Nanobody substitutions against a Planctomycetota histidine phosphatase family protein

A lone tryptophan on a helix marked the site on this target, a histidine phosphatase family protein from Planctomycetota. The rest of the site mixed leucine-bearing loops with many acidic residues and arginines.

Target sequence: MPRSEDDLMPGTTLWLFRPAETAWDAEQRLRGSTDLPAIEESLAELRQRVARLGDGPEYLYHPADEAAIESARIVASRFACQVRAHRDLADPDFGLLEGLSLSEFERRFESRYAEWIASPLTVIPPEGEPLADARARILDALAEIFDRHPGKRIGIVLHVTALGIVRDALARGDGSRLWERVEGRTWCTQYTLPSDAALLLGD

Starting nanobody (VHH): QLQLVESGGGLVQAGGSMRLSCAASGSVIGDNMGWHRQAPGKQRELVAAIFNEFTLADDSVKGRFTISRDNTKNTVYLQMNSLKVEDTAVYYCARWVRRGRLGNLYWGQGTQVTVSS

Predicted complex (target, then binder):
Amino acid sequence: MPRSEDDLMPGTTLWLFRPAETAWDAEQRLRGSTDLPAIEESLAELRQRVARLGDGPEYLYHPADEAAIESARIVASRFACQVRAHRDLADPDFGLLEGLSLSEFERRFESRYAEWIASPLTVIPPEGEPLADARARILDALAEIFDRHPGKRIGIVLHVTALGIVRDALARGDGSRLWERVEGRTWCTQYTLPSDAALLLGD
Amino acid sequence: QLQLVESGGGLVQAGGSMRLSCAASGSVIGDNMGWHRQAPGKQRELVAAIFNEFTLADDSVKGRFTISRDNTKNTVYLQMNSLKVEDTAVYYCARWVRRGRLGNLYWGQGTQVTVSS
Repeated sequence: MPRSEDDLMPGTTLWLFRPAETAWDAEQRLRGSTDLPAIEESLAELRQRVARLGDGPEYLYHPADEAAIESARIVASRFACQVRAHRDLADPDFGLLEGLSLSEFERRFESRYAEWIASPLTVIPPEGEPLADARARILDALAEIFDRHPGKRIGIVLHVTALGIVRDALARGDGSRLWERVEGRTWCTQYTLPSDAALLLGD
Repeated sequence: QLQLVESGGGLVQAGGSMRLSCAASGSVIGDNMGWHRQAPGKQRELVAAIFNEFTLADDSVKGRFTISRDNTKNTVYLQMNSLKVEDTAVYYCARWVRRGRLGNLYWGQGTQVTVSS
């Protein structure tokens, strides 16, 4: 259904890119804040996926880790976009849980894993970042980016947890279903957002 | 330059005890330190981790293994008691050096622990 009242306001086009995997991503381990290189096989696959896109961003933002930097270069080489790091786009710091595979986490730390699955926004990783705090800072970073580039074509590289957070927020969720938003392994999602999209994310 | 040197591994009979040491070349204050192990044919897995006075340990080693740290010697220890044959593995010291929102991960060379029946 067309929204003719909104046709006079510029909208934002948004691409969310899942980066090339690190070894810990391939092993289904909690990577969080750990800075690891992307594996070559995943970089090759990302190049193929990016080559098939017909359209892309003018501005590309990414977190500061090595795998995100490498992935952003691949996207930028395809679309000649302006690339900028934004440290607040980082995945949450999982503290002492970093390095655990999900199967080890489930088997070896059953009560923490149950909370991880059922109530992700209540999770406070030992010596890590509360997931609710990570959600707030990631959404604030997106709002800042949208305010800076009204009506522009924006790409954002996000690791799996940040990606789930943002997809859930754009679906008007409260964060409780963030893991569902990344189950499908979809590598790229595109959104057309209203010009006031920053207000929708900055709650 | 960051270096991690493990020591204390070797052969031990089931039911025995062993203490692993990991000496770091610089201050470990403020770093997440840990012990991981890799048994033949398996992936490397977390055994125990320590940050300040907080610790996390795998349920299979809880009550048997204790991680501790001596900041004056920049050394992390793994005290292993009541050893079982399934504890046989190469044990690696790991260090996360925080850099803003990121952590750089460093590994030691590993030390072999073999538990005989």

Nothing was measured at the bench: every structure and every effect was a computed prediction. Numbering is sequential along each chain and follows no antibody scheme. Each round made one substitution in the parent sequence, the best design up to that point.

1. G103H replaced a CDR3 glycine whose backbone hydrogen-bonded to the backbones of target S33 and D35. Put simply, the binder was predicted to stick more tightly. Histidine kept those bonds and added another to S33, and having a side chain may also have steadied the loop. G103H was carried forward.

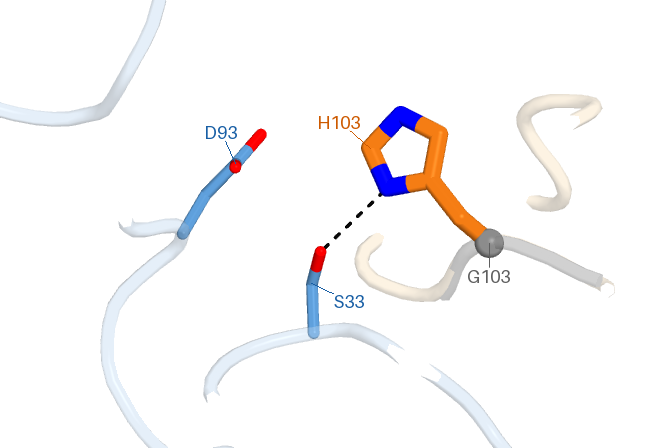
G103H beside target S33 and D93, with the old residue in gray, the new side chain in orange and target residues in blue. Each close-up shows one of several predicted models, with close polar atoms joined by dashes; some don't hold up in repeat predictions, and the text doesn't count them.

2. D58K reversed the charge of a CDR2 aspartate lying near the like-charged target E104. The mutant was classed as strongly affinity-reducing in the prediction and was dropped. No reliable pose emerged. D58 had formed a salt bridge with target R108 in the starting design, so repulsion between lysine and that arginine was one possible cause.

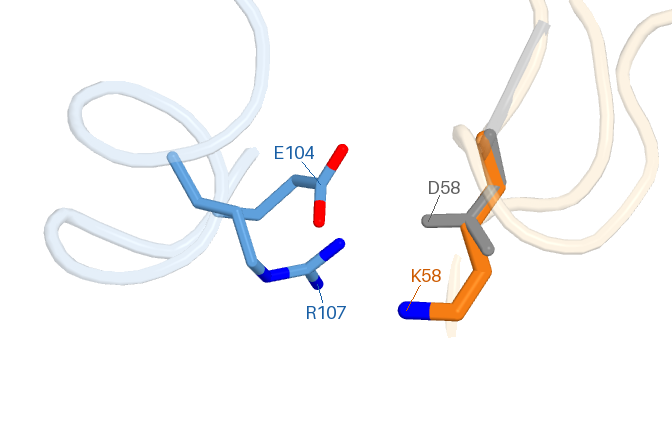
D58K laid onto the parent's pose, with target E104 and R107.

3. W96Q changed a CDR3 tryptophan that rested against target W24 and T34 and hydrogen-bonded to T34. The model said this greatly weakened the interface, so W96 stayed. The variant could not be placed with confidence, which suggested that the large ring helped seat CDR3.

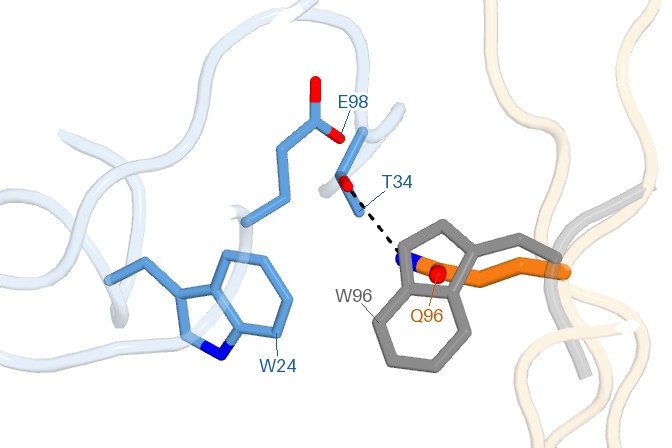
W96Q with target W24, T34 and E98.

4. W96M put methionine in place of the same ring, against target W24 and T34. This binder was expected to stick less tightly and was set aside. Methionine touched target W24 and E98 but lost T34, and binder L56 left target F109. New hydrogen bonds from binder H103 to target D93 and E98 did not compensate. The position probably needed both the bulk and the hydrogen-bond donor of tryptophan.

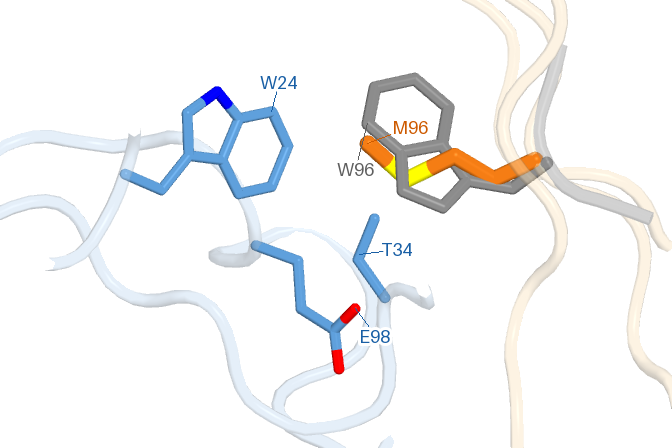
W96M with target W24, T34 and E98.

5. G100E replaced a CDR3 glycine that had no lasting target contact. Its computed classification was strongly affinity-reducing, and it was rejected. Glutamate only grazed target R87, and the pose shifted: binder Q43 and R44 lost target E27 and R29, while CDR2 rearranged around target L100, R108 and F109. The loop may have needed glycine's flexibility, or tolerated an acid poorly at so acidic a site.

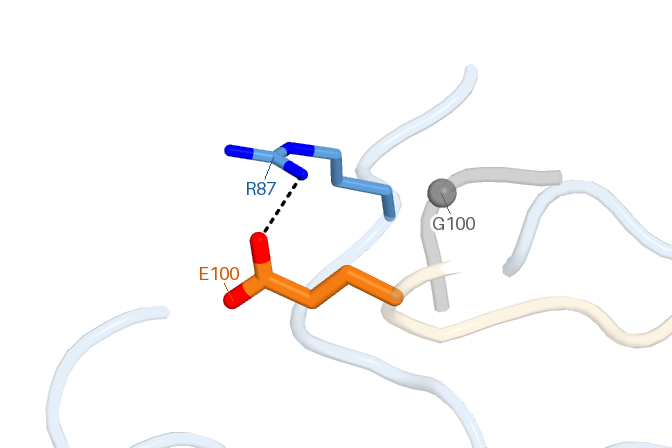
G100E with target R87.

6. F51Q exchanged a CDR2 phenylalanine that lay against target L96 and E127. The modelled interface strengthened, and the substitution joined the parent sequence. Glutamine kept both contacts, binder N52 reached target E127, and binder D59 lost its salt bridge to target R108. A polar amide plausibly suited the nearby carboxylate better than a phenyl ring did.

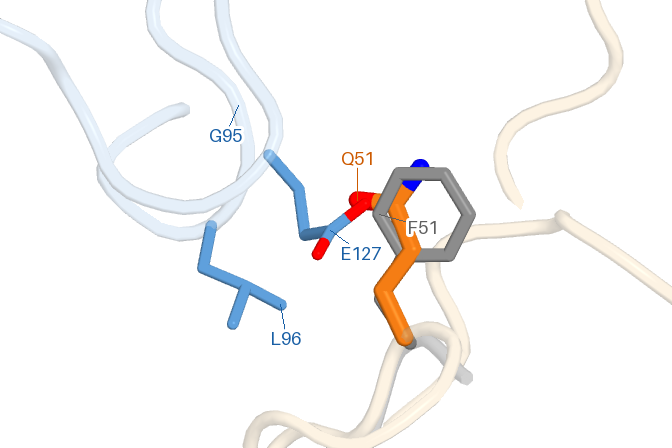
F51Q with target G95, L96 and E127.

7. N32R lengthened a CDR1 asparagine that only brushed target G95 and L96. The binder was predicted to stick about as before, so N32 remained. Arginine formed salt bridges with target D93 and E98, bonded to the G95 backbone and leaned on L96, while binder W96 lost target W24. That loss, or the cost of burying charges, may have cancelled the gains.

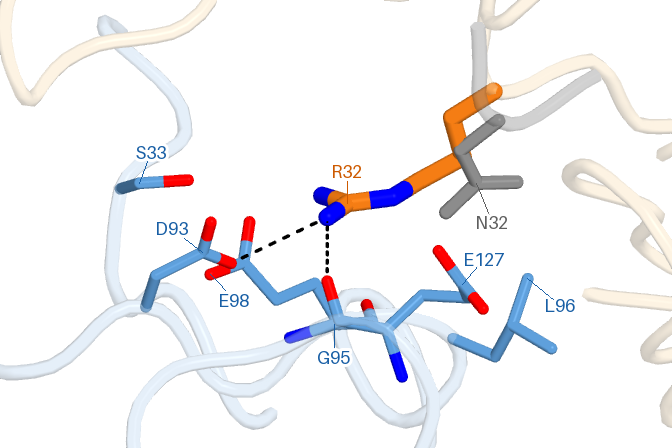
N32R with target S33, D93, G95, L96, E98 and E127.

8. N32V replaced the same asparagine, at the edge of target G95 and L96. The prediction classed this mutant as affinity-reducing, and it was not kept. Valine settled against target L96, but binder Q51 lost that leucine and binder N52 lost target E127. A branched, nonpolar side chain seemed to disturb CDR2 where the polar ones had not.

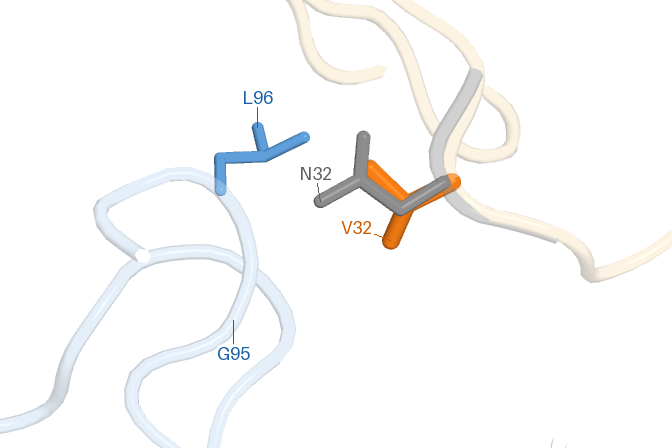
N32V with target G95 and L96.

9. L102K put a charge in place of a CDR3 leucine nestled against target A64 and D65. According to the model, the interface weakened sharply, and leucine was retained. There was no trustworthy pose to inspect. Despite the neighboring acid, this spot probably depended on nonpolar packing.

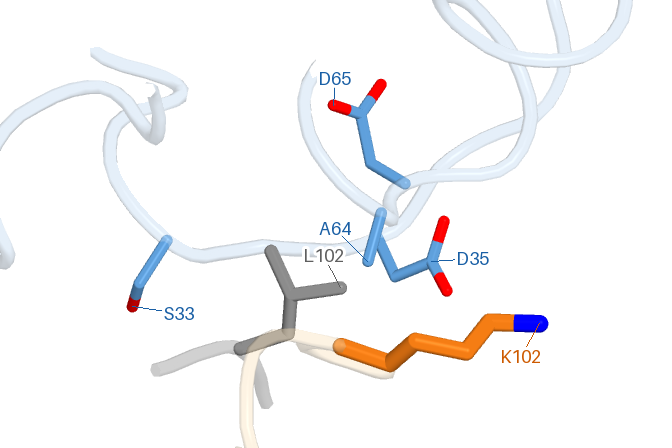
L102K laid onto the parent's pose, with target S33, D35, A64 and D65.

10. F54T shortened a CDR2 phenylalanine that leaned on target E127. Put simply, tighter binding was predicted, and F54T entered the parent sequence. Threonine hydrogen-bonded to E127 and touched target L96, which binder Q51 released. In the binder's framework, E45 gained a salt bridge to target R108, and the L46 backbone bonded to target E104. Giving the E127 carboxylate a hydroxyl partner was a likely source of the gain.

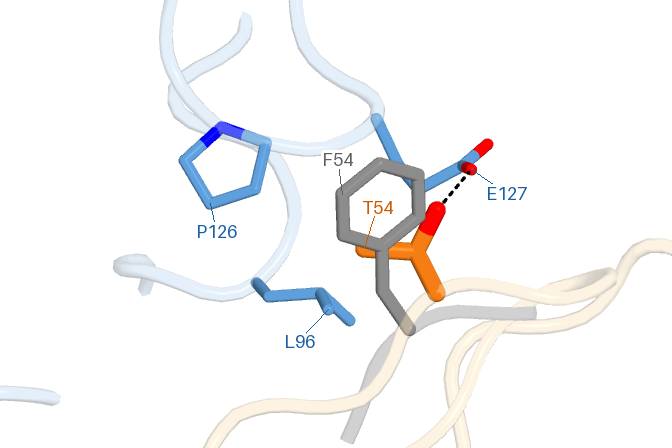
F54T with target L96, P126 and E127.

11. A49W enlarged a CDR2 alanine that scarcely reached target L96. The mutant was computed to be strongly affinity-reducing and was discarded. Tryptophan pressed on target L96 and E98, but binder N32, N52 and W96 lost their contacts with target G95, E127 and E98, respectively. The ring apparently crowded its neighbors out of place.

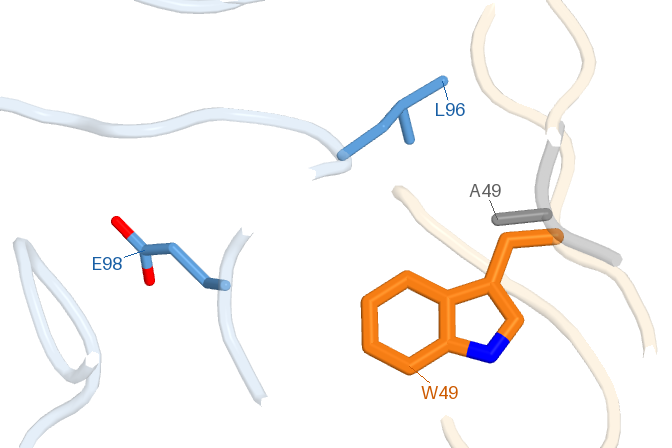
A49W with target L96 and E98.

12. N52K altered a CDR2 asparagine that touched and hydrogen-bonded to target E127. The model left the interface about as strong as before, and the parent sequence stood. Lysine made only a glancing contact with E127 and no salt bridge. Either the hydrogen bond mattered little or a loose charge attraction replaced it.

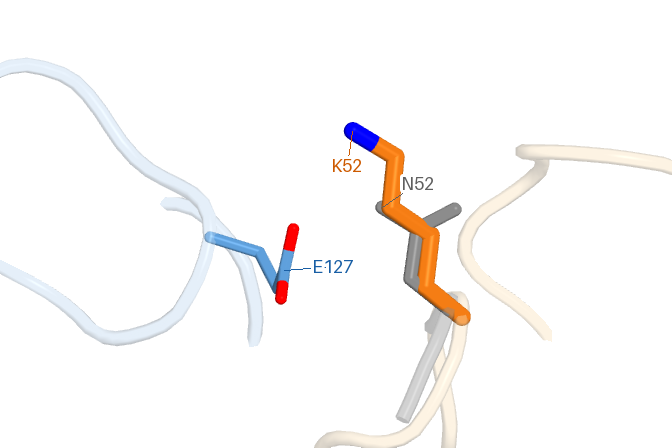
N52K with target E127.

13. H103K replaced the CDR3 histidine that bonded to target S33 and paired backbones with S33 and D35. The binder was expected to hold on much as before, so H103 stayed. Lysine preserved the backbone bonds, lay against S33 and formed salt bridges with target D93 and E98, while binder N32 lost its bond to target G95. As in round 7, pairing with these acids may have cost as much as it returned.

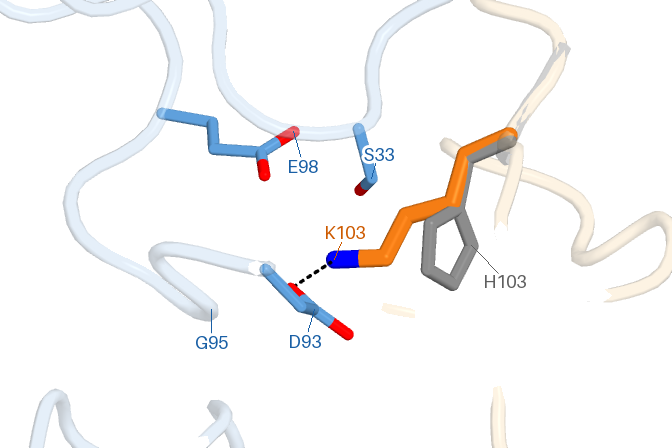
H103K with target S33, D93, G95 and E98.

14. H103S swapped that histidine, with its bonds to target S33 and D35, for a small polar residue. The predicted classification was affinity-neutral, and the parent sequence was unchanged. Serine reproduced the hydrogen bonds. Since histidine, lysine and serine fared alike, the advantage over glycine probably came from a stiffer backbone or a side chain against S33.

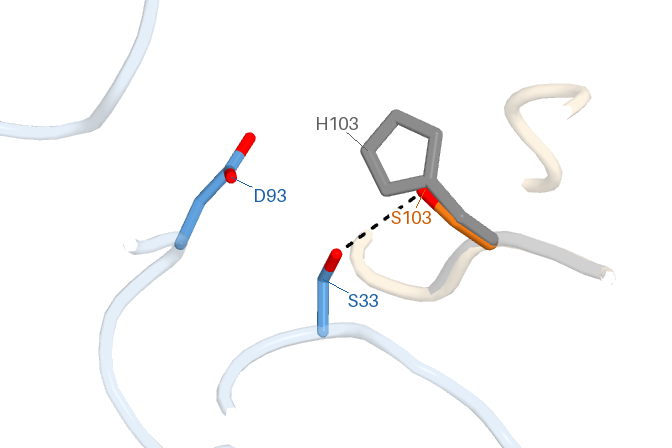
H103S with target S33 and D93.

15. L56K changed a CDR2 leucine seated on target L96 and F109. The model reported a much weaker interface, and the substitution was rejected. Lysine kept L96 but lost F109, and binder L46 came away from target L100 and E104. A charge was likely a poor match for this hydrophobic patch.

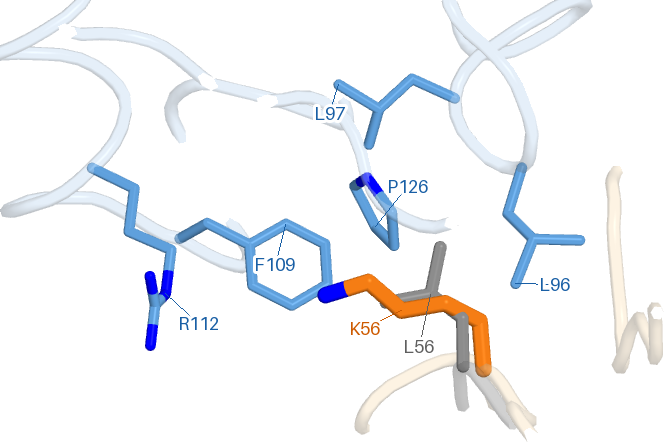
L56K with target L96, L97, F109, R112 and P126.

16. A57Y enlarged a CDR2 alanine in faint contact with target F109. Predicted binding stayed about the same, and alanine was kept. Tyrosine made no closer contact, presumably because its ring pointed away from the target.

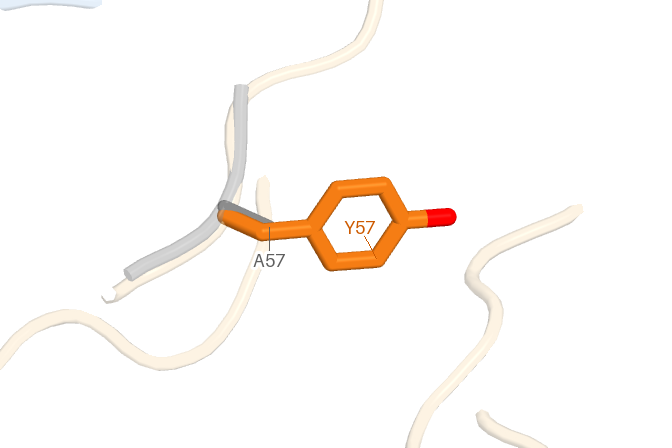
A57Y, with no target residue close enough to be drawn.

The best design overall was F51Q/F54T/G103H, which ranked far above the start and had a confidently predicted interface.

Final sequence: QLQLVESGGGLVQAGGSMRLSCAASGSVIGDNMGWHRQAPGKQRELVAAIQNETTLADDSVKGRFTISRDNTKNTVYLQMNSLKVEDTAVYYCARWVRRGRLHNLYWGQGTQVTVSS

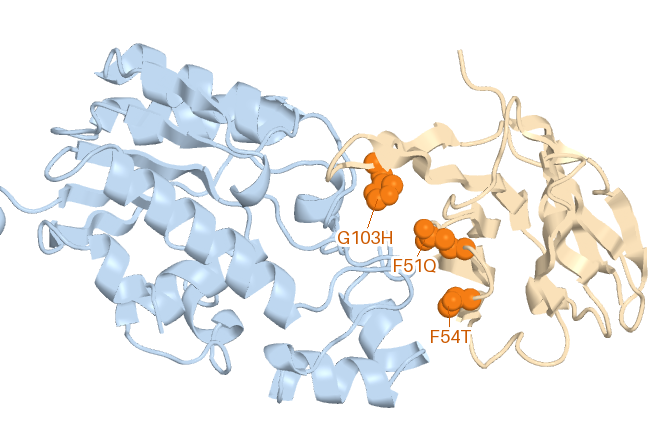
The whole final complex, with the target in pale blue, the binder in pale orange and the side chains that differ from the start as orange spheres.

In the binder's CDR3, the predictions favored tryptophan at 96 against target W24, T34 and E98, glycine at 100, and leucine at 102 against target A64 and D65. Binder position 103 paired backbones with target S33 and D35 and accepted histidine, lysine or serine. Binder R98, R99 and R101 formed salt bridges with target D93, D35 and the D88 and E129 pair, respectively, although no round tested them.

In CDR2, the predictions favored leucine at 56 on target L96 and F109, aspartate at 58 near target R108, and neutral polar residues over phenylalanine at 51 and 54, facing target E127. Binder position 49 did better small, and CDR1 position 32 did better polar. Extra salt bridges to target D93 and E98 brought no predicted gain. The changes to avoid in the binder, by these predictions, were lysine at 56, 58 or 102, glutamate at 100, valine at 32, a bulky ring at 49 and loss of the tryptophan at 96.